# Designing a nanobody against a Clostridium DUF4280 protein

The target is a DUF4280 domain-containing protein from Clostridium, or possibly one domain of it, and the site addressed here is made of loops.

Target sequence: MAMTYVVDGAKIKCSKAIGESTLKKSDEWNLELHDKKMLTVADNKPDENVVPFKMCTSSKNPKVKESGNNQAPCKPVILKKWAKGKTDVYLKGELALNSECILSCMYGGIIKIIDDGQSE

Starting nanobody: EVQLVESGGGLVEAGGSLRLSCVASGLTSDNFAMAWFRQVPGQEREFVSHISWRTGDAYYADSVKGRFTISRDNAKNAMYLQMNELKPDDTAVYYCAAQQFTSSRSSHGRVQTFWGQGTQVTVSS

Here is the predicted structure of the unmutated complex.
């Protein structure tokens, strides 16, 4: 997929999760494409930006180990900004988030963008 | 064609002040932002300050917060950077940038970045 900019409502997947989830940006923000707020690599906060997935299946997640069916509700632990995508577009001092960026969860999940949110 | 015309750079003693100006022409919509970046030879461009054209909201890099003030004049399509309490570490080429955001029904949105030629700021100790 060619690189594209990511906006509010983008869809994501995690290598250790069941189902898809979304990205969001609800604060005041006027840098938009298709009337949707553009995200940056700093928009990595659980709940605030990264809507938790339905279920985590990672053996590194203690709640998954405690479960009777090898899964537990997703509660991402994210300590680093989005990485890997290259762009020279800055949005108020942070690099714009693009469709090639990935985000790491400390439970070993790799979160990737599967829909940039720029649907008509 | 977007053009950015910078002025106001120069040589100043530490603790002094300078005011940079950037006048933009050729922007086709009001969906844009303007920013100042700076660059020391051999290093990547560093973000300094950003202003939203619609709201006037200003943002600053931590290294300049409290010393630099960005402002705009919508009637002239001009942006200014007031730089106070200058330090030798502020020495760089300062670039005006404009980012124009475009979207259409049938395509992914685009961000076009336009750069000025740069103006040298030198702060002597």
């Amino acid at each position: 997929m060619a690189m594209t900019y990511v906006v509010d409502g983008a869809k994501i997947k995690c290598s250790k999760a069941i189902g898809e989830s979304t990205l969001k940006k609800s604060d005041e923000w006027n840098l938009e494409l298709h009337d949707k707020k553009m995200l940056t690599v700093a928009d990595n906060k659980p709940d605030e930006n990264v809507v938790p997935f339905k279920m985590c299946t990672s053996s590194k997640n203690p709640k998954v180990k405690e479960s009777g069916n090898n899964q537990a509700p997703c509660k991402p632990v994210i300590l680093k900004k989005w990485a890997k995508g290259k762009t020279d577009v800055y949005l108020k001092g942070e690099l714009a988030l693009n469709s090639e960026c990935i985000l790491s969860c400390m439970y070993g999940g790799i979160i990737k963008i599967i829909d940039d949110g720029q649907s008509e | 064609e977007v053009q950015l015309v910078e002025s106001g750079g120069g040589l100043v003693e530490a603790g002094g002040s300078l005011r940079l100006s950037c006048v933009a022409s050729g922007l086709t919509s009001d969906n844009f932002a303007m920013a100042w970046f700076r660059q020391v030879p051999g290093q990547e461009r560093e973000f300094v300050s950003h202003i939203s054209w619609r709201t006037g909201d200003a943002y600053y890099a931590d290294s300049v917060k409290g010393r630099f003030t960005i402002s705009r004049d919508n009637a002239k399509n001009a942006m200014y950077l007031q730089m106070n309490e200058l330090k030798p570490d502020d020495t760089a080429v300062y670039y005006c940038a404009a980012q124009q955001f475009t979207s259409s029904r049938s395509s992914h949105g685009r961000v076009q970045t336009f750069w000025g030629q740069g103006t040298q700021v030198t702060v002597s100790s």

The site comprises target T4 and Y5, N30 to H34, M38, D88 to G93, and D116, Q118 and S119. Numbering runs sequentially along each chain, with no antibody scheme. None of these nanobodies has been made or assayed, so structures and binding effects alike are predictions.

## S52->T/R54->H/G109->R

In CDR2, S52 hydrogen-bonds to target N30 and R54 grazes it, while the backbone of G109 in CDR3 bonds to target Q118. Predicted affinity falls, so the starting nanobody remains the working design. The mutant cannot be placed reliably. Arginine may be too bulky where glycine brings the main chain close, though any of the mutations could be responsible.

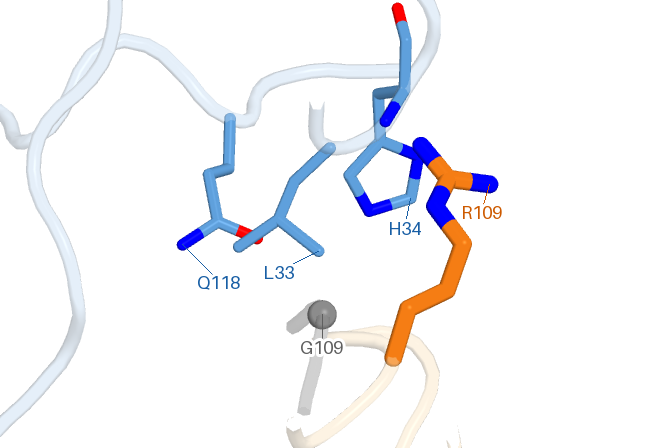
G109->R laid onto the earlier pose near target L33, H34 and Q118, with the old side chain gray, the new one orange and target residues blue. The close-ups each come from a single predicted structure, whose polar contacts are dashed; some don't hold up in repeat predictions, and the text doesn't count them.

## S106->Y/H108->N

Both positions lie in CDR3: S106 has no steady partner, whereas H108 rests against target T4 and Q118 and hydrogen-bonds to D116. The pair lowers predicted affinity. No dependable pose emerges, but the smaller asparagine plausibly covers less of this patch than the histidine ring.

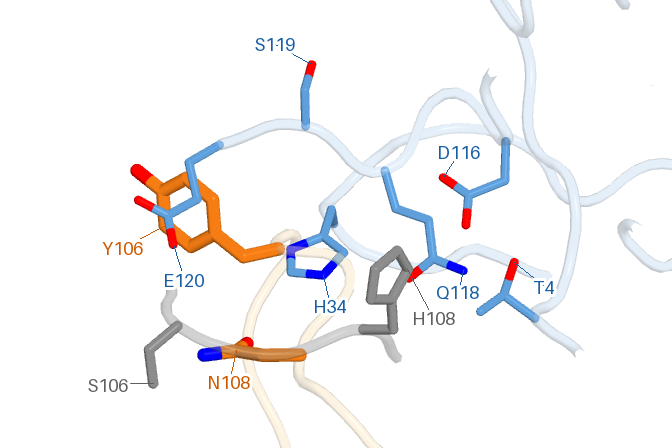
H108->N and S106->Y laid onto the earlier pose, near target T4, H34, D116 and Q118.

## Y59->R/T102->S

Y59 in CDR2 lies against target K92 and hydrogen-bonds to it, and T102 in CDR3 brushes target L33. Predicted affinity drops. The new contacts are uncertain, although replacing an aromatic ring with a positive charge beside a lysine is a likely liability.

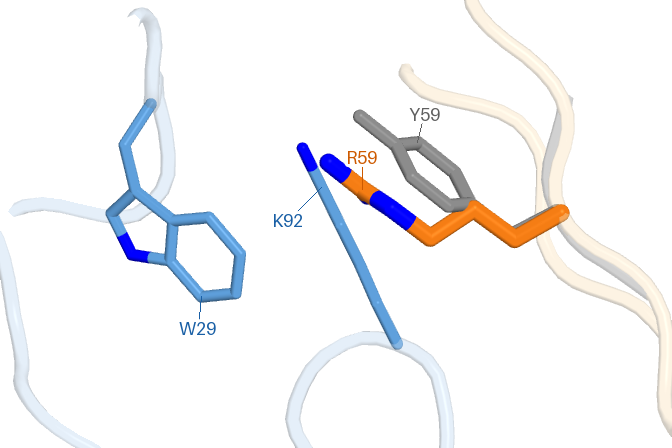
Y59->R laid onto the earlier pose, with target W29 and K92.

## A33->L/Q99->Y

A33 in CDR1 just reaches target L31, and Q99 in CDR3 hydrogen-bonds to the backbone of target Y90. Predicted affinity rises, and this mutant becomes the working design.

Y99 bonds to the backbone of target D88 and Y90 and lies along D88 to Y90, while binder L33 only skims target L31 and Y90. Elsewhere, binder H50 and Y59 gain bonds to the target K92 backbone, and V111 loses touch with target M38. The tyrosine's broader footprint is the likelier explanation, but its effect cannot be separated from the leucine's.

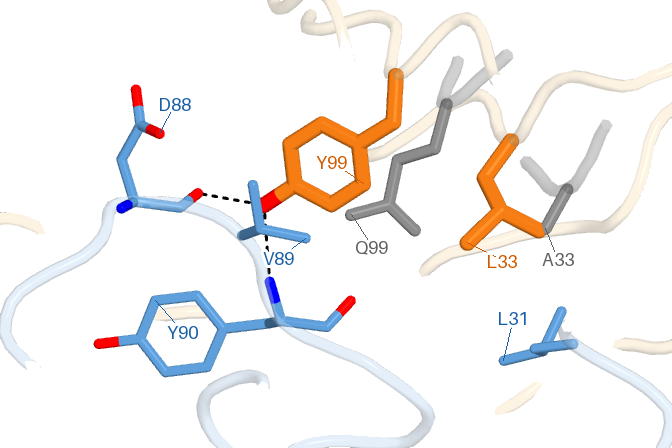
Q99->Y and A33->L with target L31, D88, V89 and Y90.

## L33->V/Y99->L/S104->D

Binder L33 skims target L31 and Y90, Y99 lines target D88 to Y90, and S104 in CDR3 grazes target H34. Predicted affinity falls sharply, leaving no trustworthy pose. Leucine's side chain cannot hydrogen-bond as tyrosine's does, which may contribute, as may the new charge at 104.

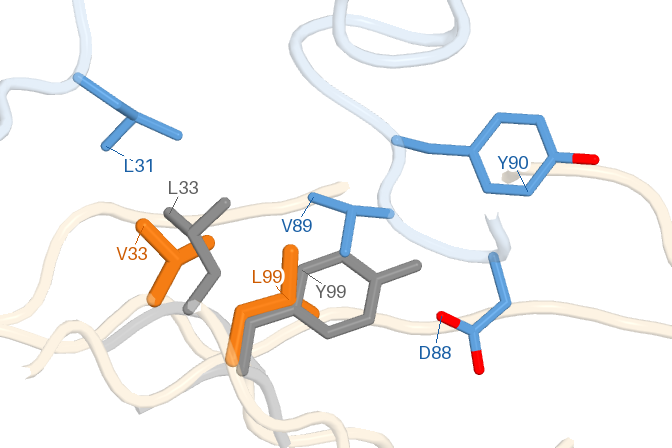
Y99->L and L33->V with target L31 and D88 to Y90.

## S107->D/V111->Y

In CDR3, S107 lightly touches target H34, and V111 sits against target Y5 and V89. The result is a large fall in predicted affinity. The mutant's placement is unresolved; tyrosine may overfill a hydrophobic spot suited to valine, and aspartate may be costly to bury.

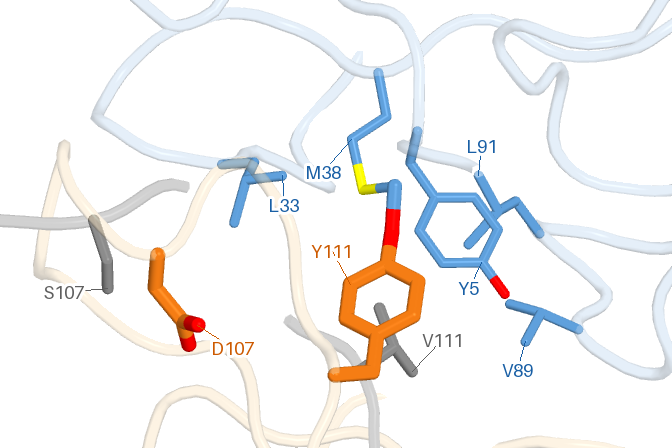
V111->Y and S107->D with target Y5, L33, M38, V89 and L91.

## Y99->T/H108->R

Y99 lies along target D88 to Y90, and H108 meets target T4, D116 and Q118. Predicted affinity holds about level, and the working design stays. T99 scarcely reaches target V89, and binder Y59 loses its bond to the target K92 backbone, but R108 keeps histidine's partners and forms a salt bridge with D116. A gain at 108 may be offsetting a loss at 99.

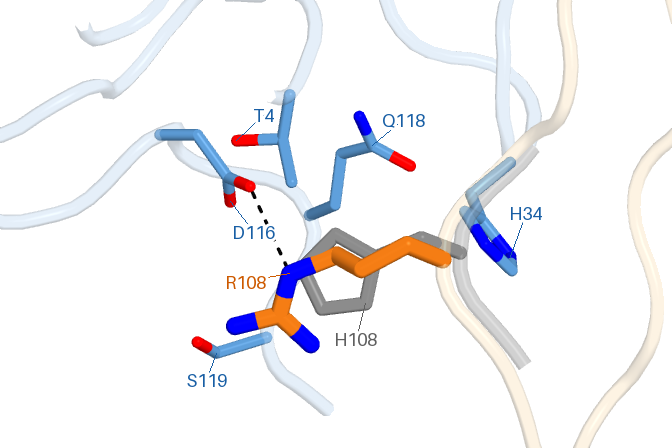
H108->R with target T4, H34, D116 and Q118.

## Y59->G/Y99->R

Both tyrosines bond to target backbone and rest on the surrounding residues, Y59 at K92 and G93, Y99 at D88 to Y90. Replacing them sends predicted affinity steeply down. No reliable pose is found, perhaps because so much aromatic surface leaves the same target loop at once.

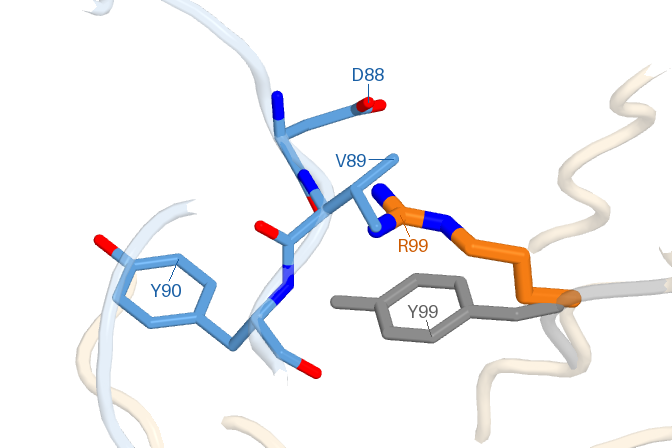
Y99->R laid onto the earlier pose, with target D88, V89 and Y90.

## R54->K/Y59->F/H108->R

R54 now has no steady partner, Y59 contacts target K92 and G93, and H108 hydrogen-bonds to target D116 beside T4 and Q118. Predicted affinity goes up, and all three mutations carry forward.

R108 again makes the salt bridge to target D116, this time with Y99 in place. F59 still leans on target K92 without the hydrogen bond, and K54 stays free. The charge pair is the most plausible gain, and the hydroxyl at 59 appears dispensable.

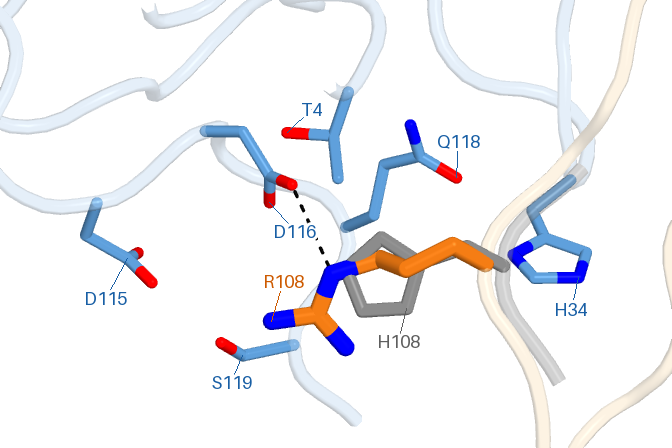
H108->R with target T4, D115, D116 and Q118.

## F101->L/S107->M/G109->P

F101 in CDR3 covers target L33 and M38, while the backbones of S107 and G109 bond to target H34 and Q118, respectively. Predicted affinity falls a long way, and the complex is poorly defined. Proline restricts the backbone and lacks an amide hydrogen, so it could distort CDR3; leucine may also fill the hydrophobic patch less well.

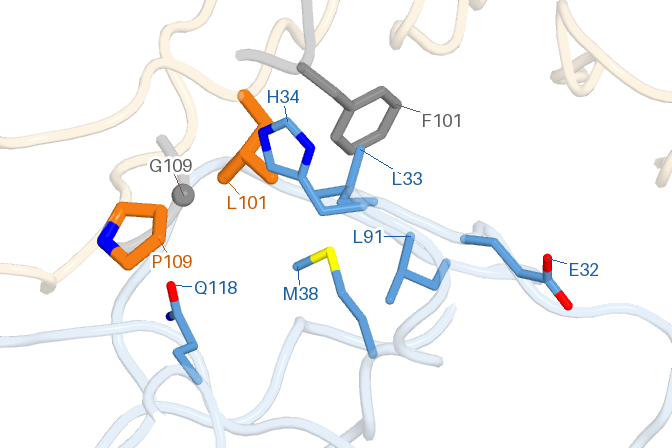
F101->L and G109->P with target L33, H34, M38, L91 and Q118.

## S52->D/A58->T

Neither CDR2 residue steadily contacts the target in the working design. There is little change in predicted affinity, and the pair is not kept. D52 brushes target N30 and L31, and T58 stays clear. Binder E44 gains a salt bridge to target K86 and F101 reaches target L91, without evident net benefit.

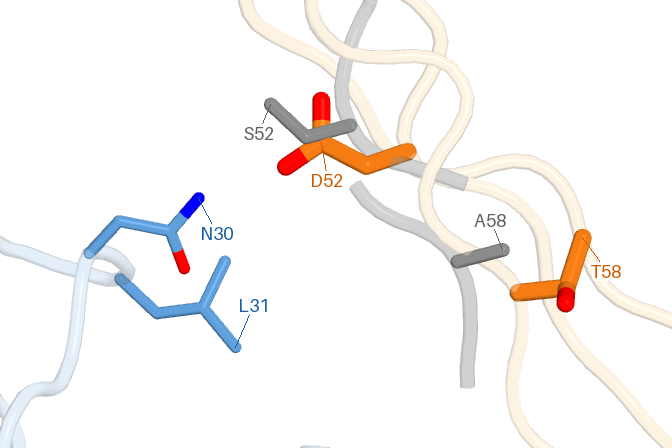
S52->D and A58->T with target N30 and L31.

## L33->A/F59->Y/Y99->P

Binder L33 rests on target L31, F59 on target K92, and Y99 on target V89 and Y90, with bonds to the D88 and Y90 backbone. With two reversions and a proline, predicted affinity falls.

The nanobody shifts, and P99 touches only target V89. Binder H50 trades its bond to target K92 for one to G93, and S107 loses its bond to target H34. Losing the tyrosine's hold on the backbone may allow this slippage.

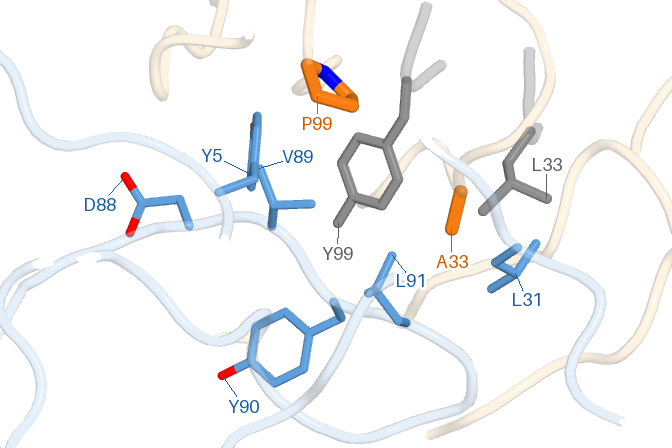
Y99->P and L33->A with target Y5, L31 and D88 to L91.

## D30->N/Q100->E/T102->I

D30 in CDR1 and Q100 in CDR3 have no steady partners, and T102 grazes target L33. Predicted affinity rises, making this the working design. The new residues touch no more than the old, but binder F101 now reaches target L91 and V111 regains target M38. CDR3 may settle better on the hydrophobic patch, though no single mutation can be credited.

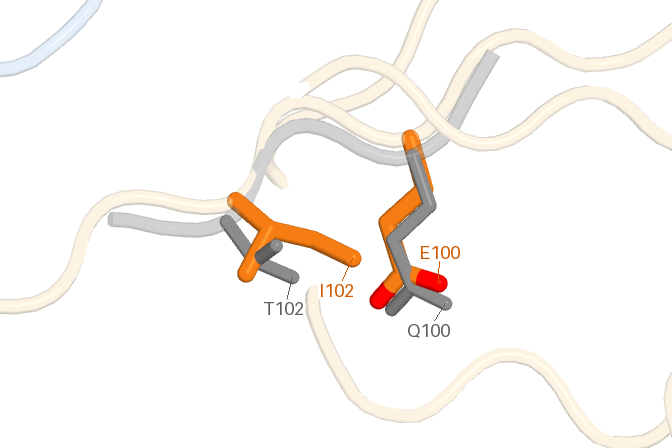
T102->I and Q100->E, with no target residue near enough to draw.

## S106->G/Q112->I

Neither of these CDR3 residues makes lasting contact with the target. Predicted affinity climbs, and both mutations are kept. G106 and I112 also stay off the target, and binder S104 loses a backbone bond to target H34, so the contacts do not explain the gain.

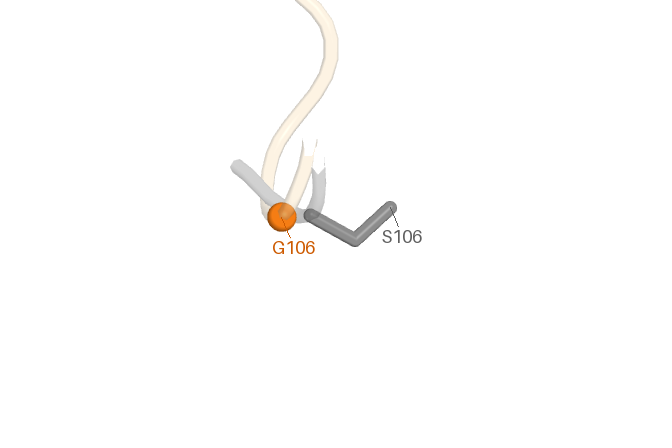
S106->G, with no target residue near enough to draw.

## N31->I/S52->D/A58->T

N31 in CDR1, like S52 and A58, lacks a steady partner. Together the mutations bring predicted affinity down. Only D52 reaches the target, grazing N30 and L31. The CDR2 pair was neutral earlier, which casts suspicion on I31, but the background has changed and the contacts offer no mechanism.

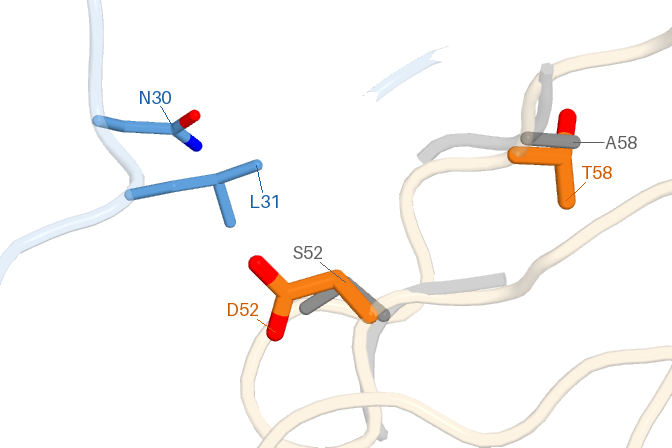
S52->D and A58->T beside target N30 and L31.

## N31->I/S52->D/S107->T

N31 and S52 are free of steady contacts, while the S107 backbone bonds to target H34. Here predicted affinity falls heavily. I31 stays clear and D52 hydrogen-bonds to target N30, but T107 only skims target H34. Comparison with the previous mutant suggests that threonine's branched side chain upsets the backbone geometry at 107.

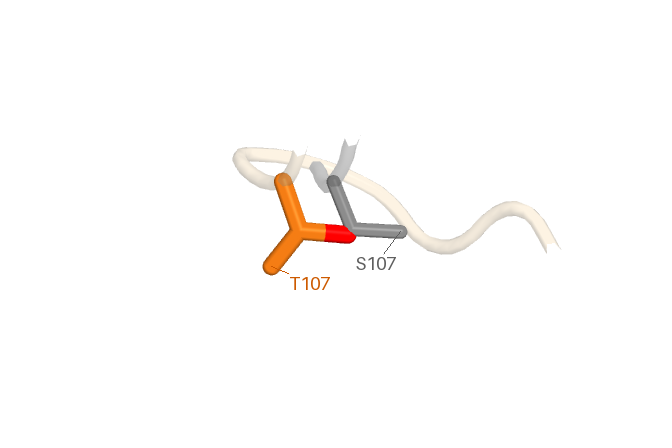
S107->T, with no target residue near enough to draw.

## Y99->W/R108->N/G109->Q

Y99 lines target D88 to Y90, R108 pairs with target D116, and the G109 backbone bonds to target H34 and Q118. A steep fall in predicted affinity follows. The pose is too uncertain to read, but asparagine cannot form the salt bridge, and the larger residues at 99 and 109 may crowd the interface.

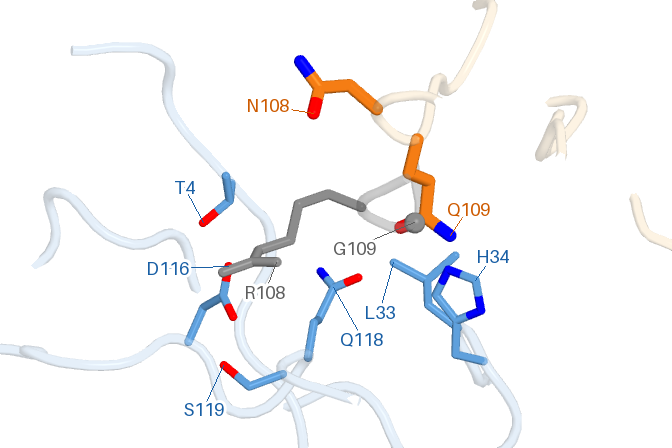
G109->Q and R108->N laid onto the earlier pose, near target T4, H34, D116 and Q118.

## S103->H/R108->S/G109->Y

S103 in CDR3 sits against target H34 and bonds to its backbone, R108 pairs with target D116, and G109 bonds to target H34 and Q118. Predicted affinity drops sharply.

H103 still touches target H34, but binder positions 103, 107 and 109 all lose their hydrogen bonds to it. S108 reduces the salt bridge to a hydrogen bond. Y109 adds packing against target V7, H34 and Q118, apparently too little to repay these polar losses.

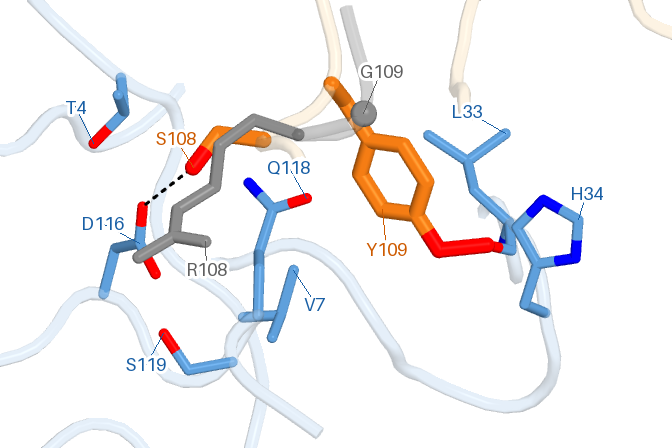
G109->Y and R108->S with target T4, V7, H34, D116 and Q118.

## The final design

The best design is the S106->G/Q112->I mutant, whose predicted affinity is far above the start and whose interface is confidently modelled. In full, it carries D30->N/A33->L/R54->K/Y59->F/Q99->Y/Q100->E/T102->I/S106->G/H108->R/Q112->I.

Final sequence: EVQLVESGGGLVEAGGSLRLSCVASGLTSNNFLMAWFRQVPGQEREFVSHISWKTGDAFYADSVKGRFTISRDNAKNAMYLQMNELKPDDTAVYYCAAYEFISSRGSRGRVITFWGQGTQVTVSS

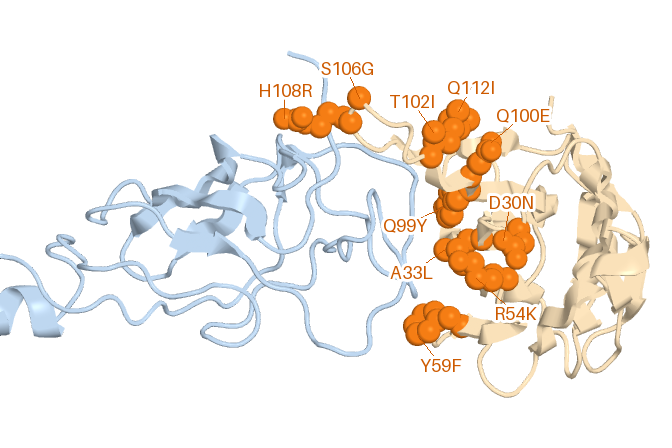
The final complex, with the target pale blue, the binder pale orange and side chains that differ from the start as orange spheres.

## What this target wants from a binder

The predictions favor an interface led by CDR3: tyrosine at 99 along target D88 to Y90, and arginine at 108 opposite target D116. Hydrophobic residues cover the nonpolar patch, with F101 on target L33, M38 and L91 and the compact V111 on target Y5, M38 and V89. Small residues, S103, S107 and G109, let the loop hydrogen-bond to target H34 and Q118.

Outside CDR3, the favored arrangement has H50 and an aromatic ring at 59 against target K92, and binder L33 on target L31. Framework F37 and F47 meet target Y90, while framework W115 joins T113 of CDR3 in bonding to target D88.

The predictions disfavor mutants that replace S107 or G109, enlarge V111, remove the ring at 59 or put a short neutral residue at 108, and no mutant replacing Y99 comes out ahead. Because the mutations always come in groups, each of these preferences remains an inference.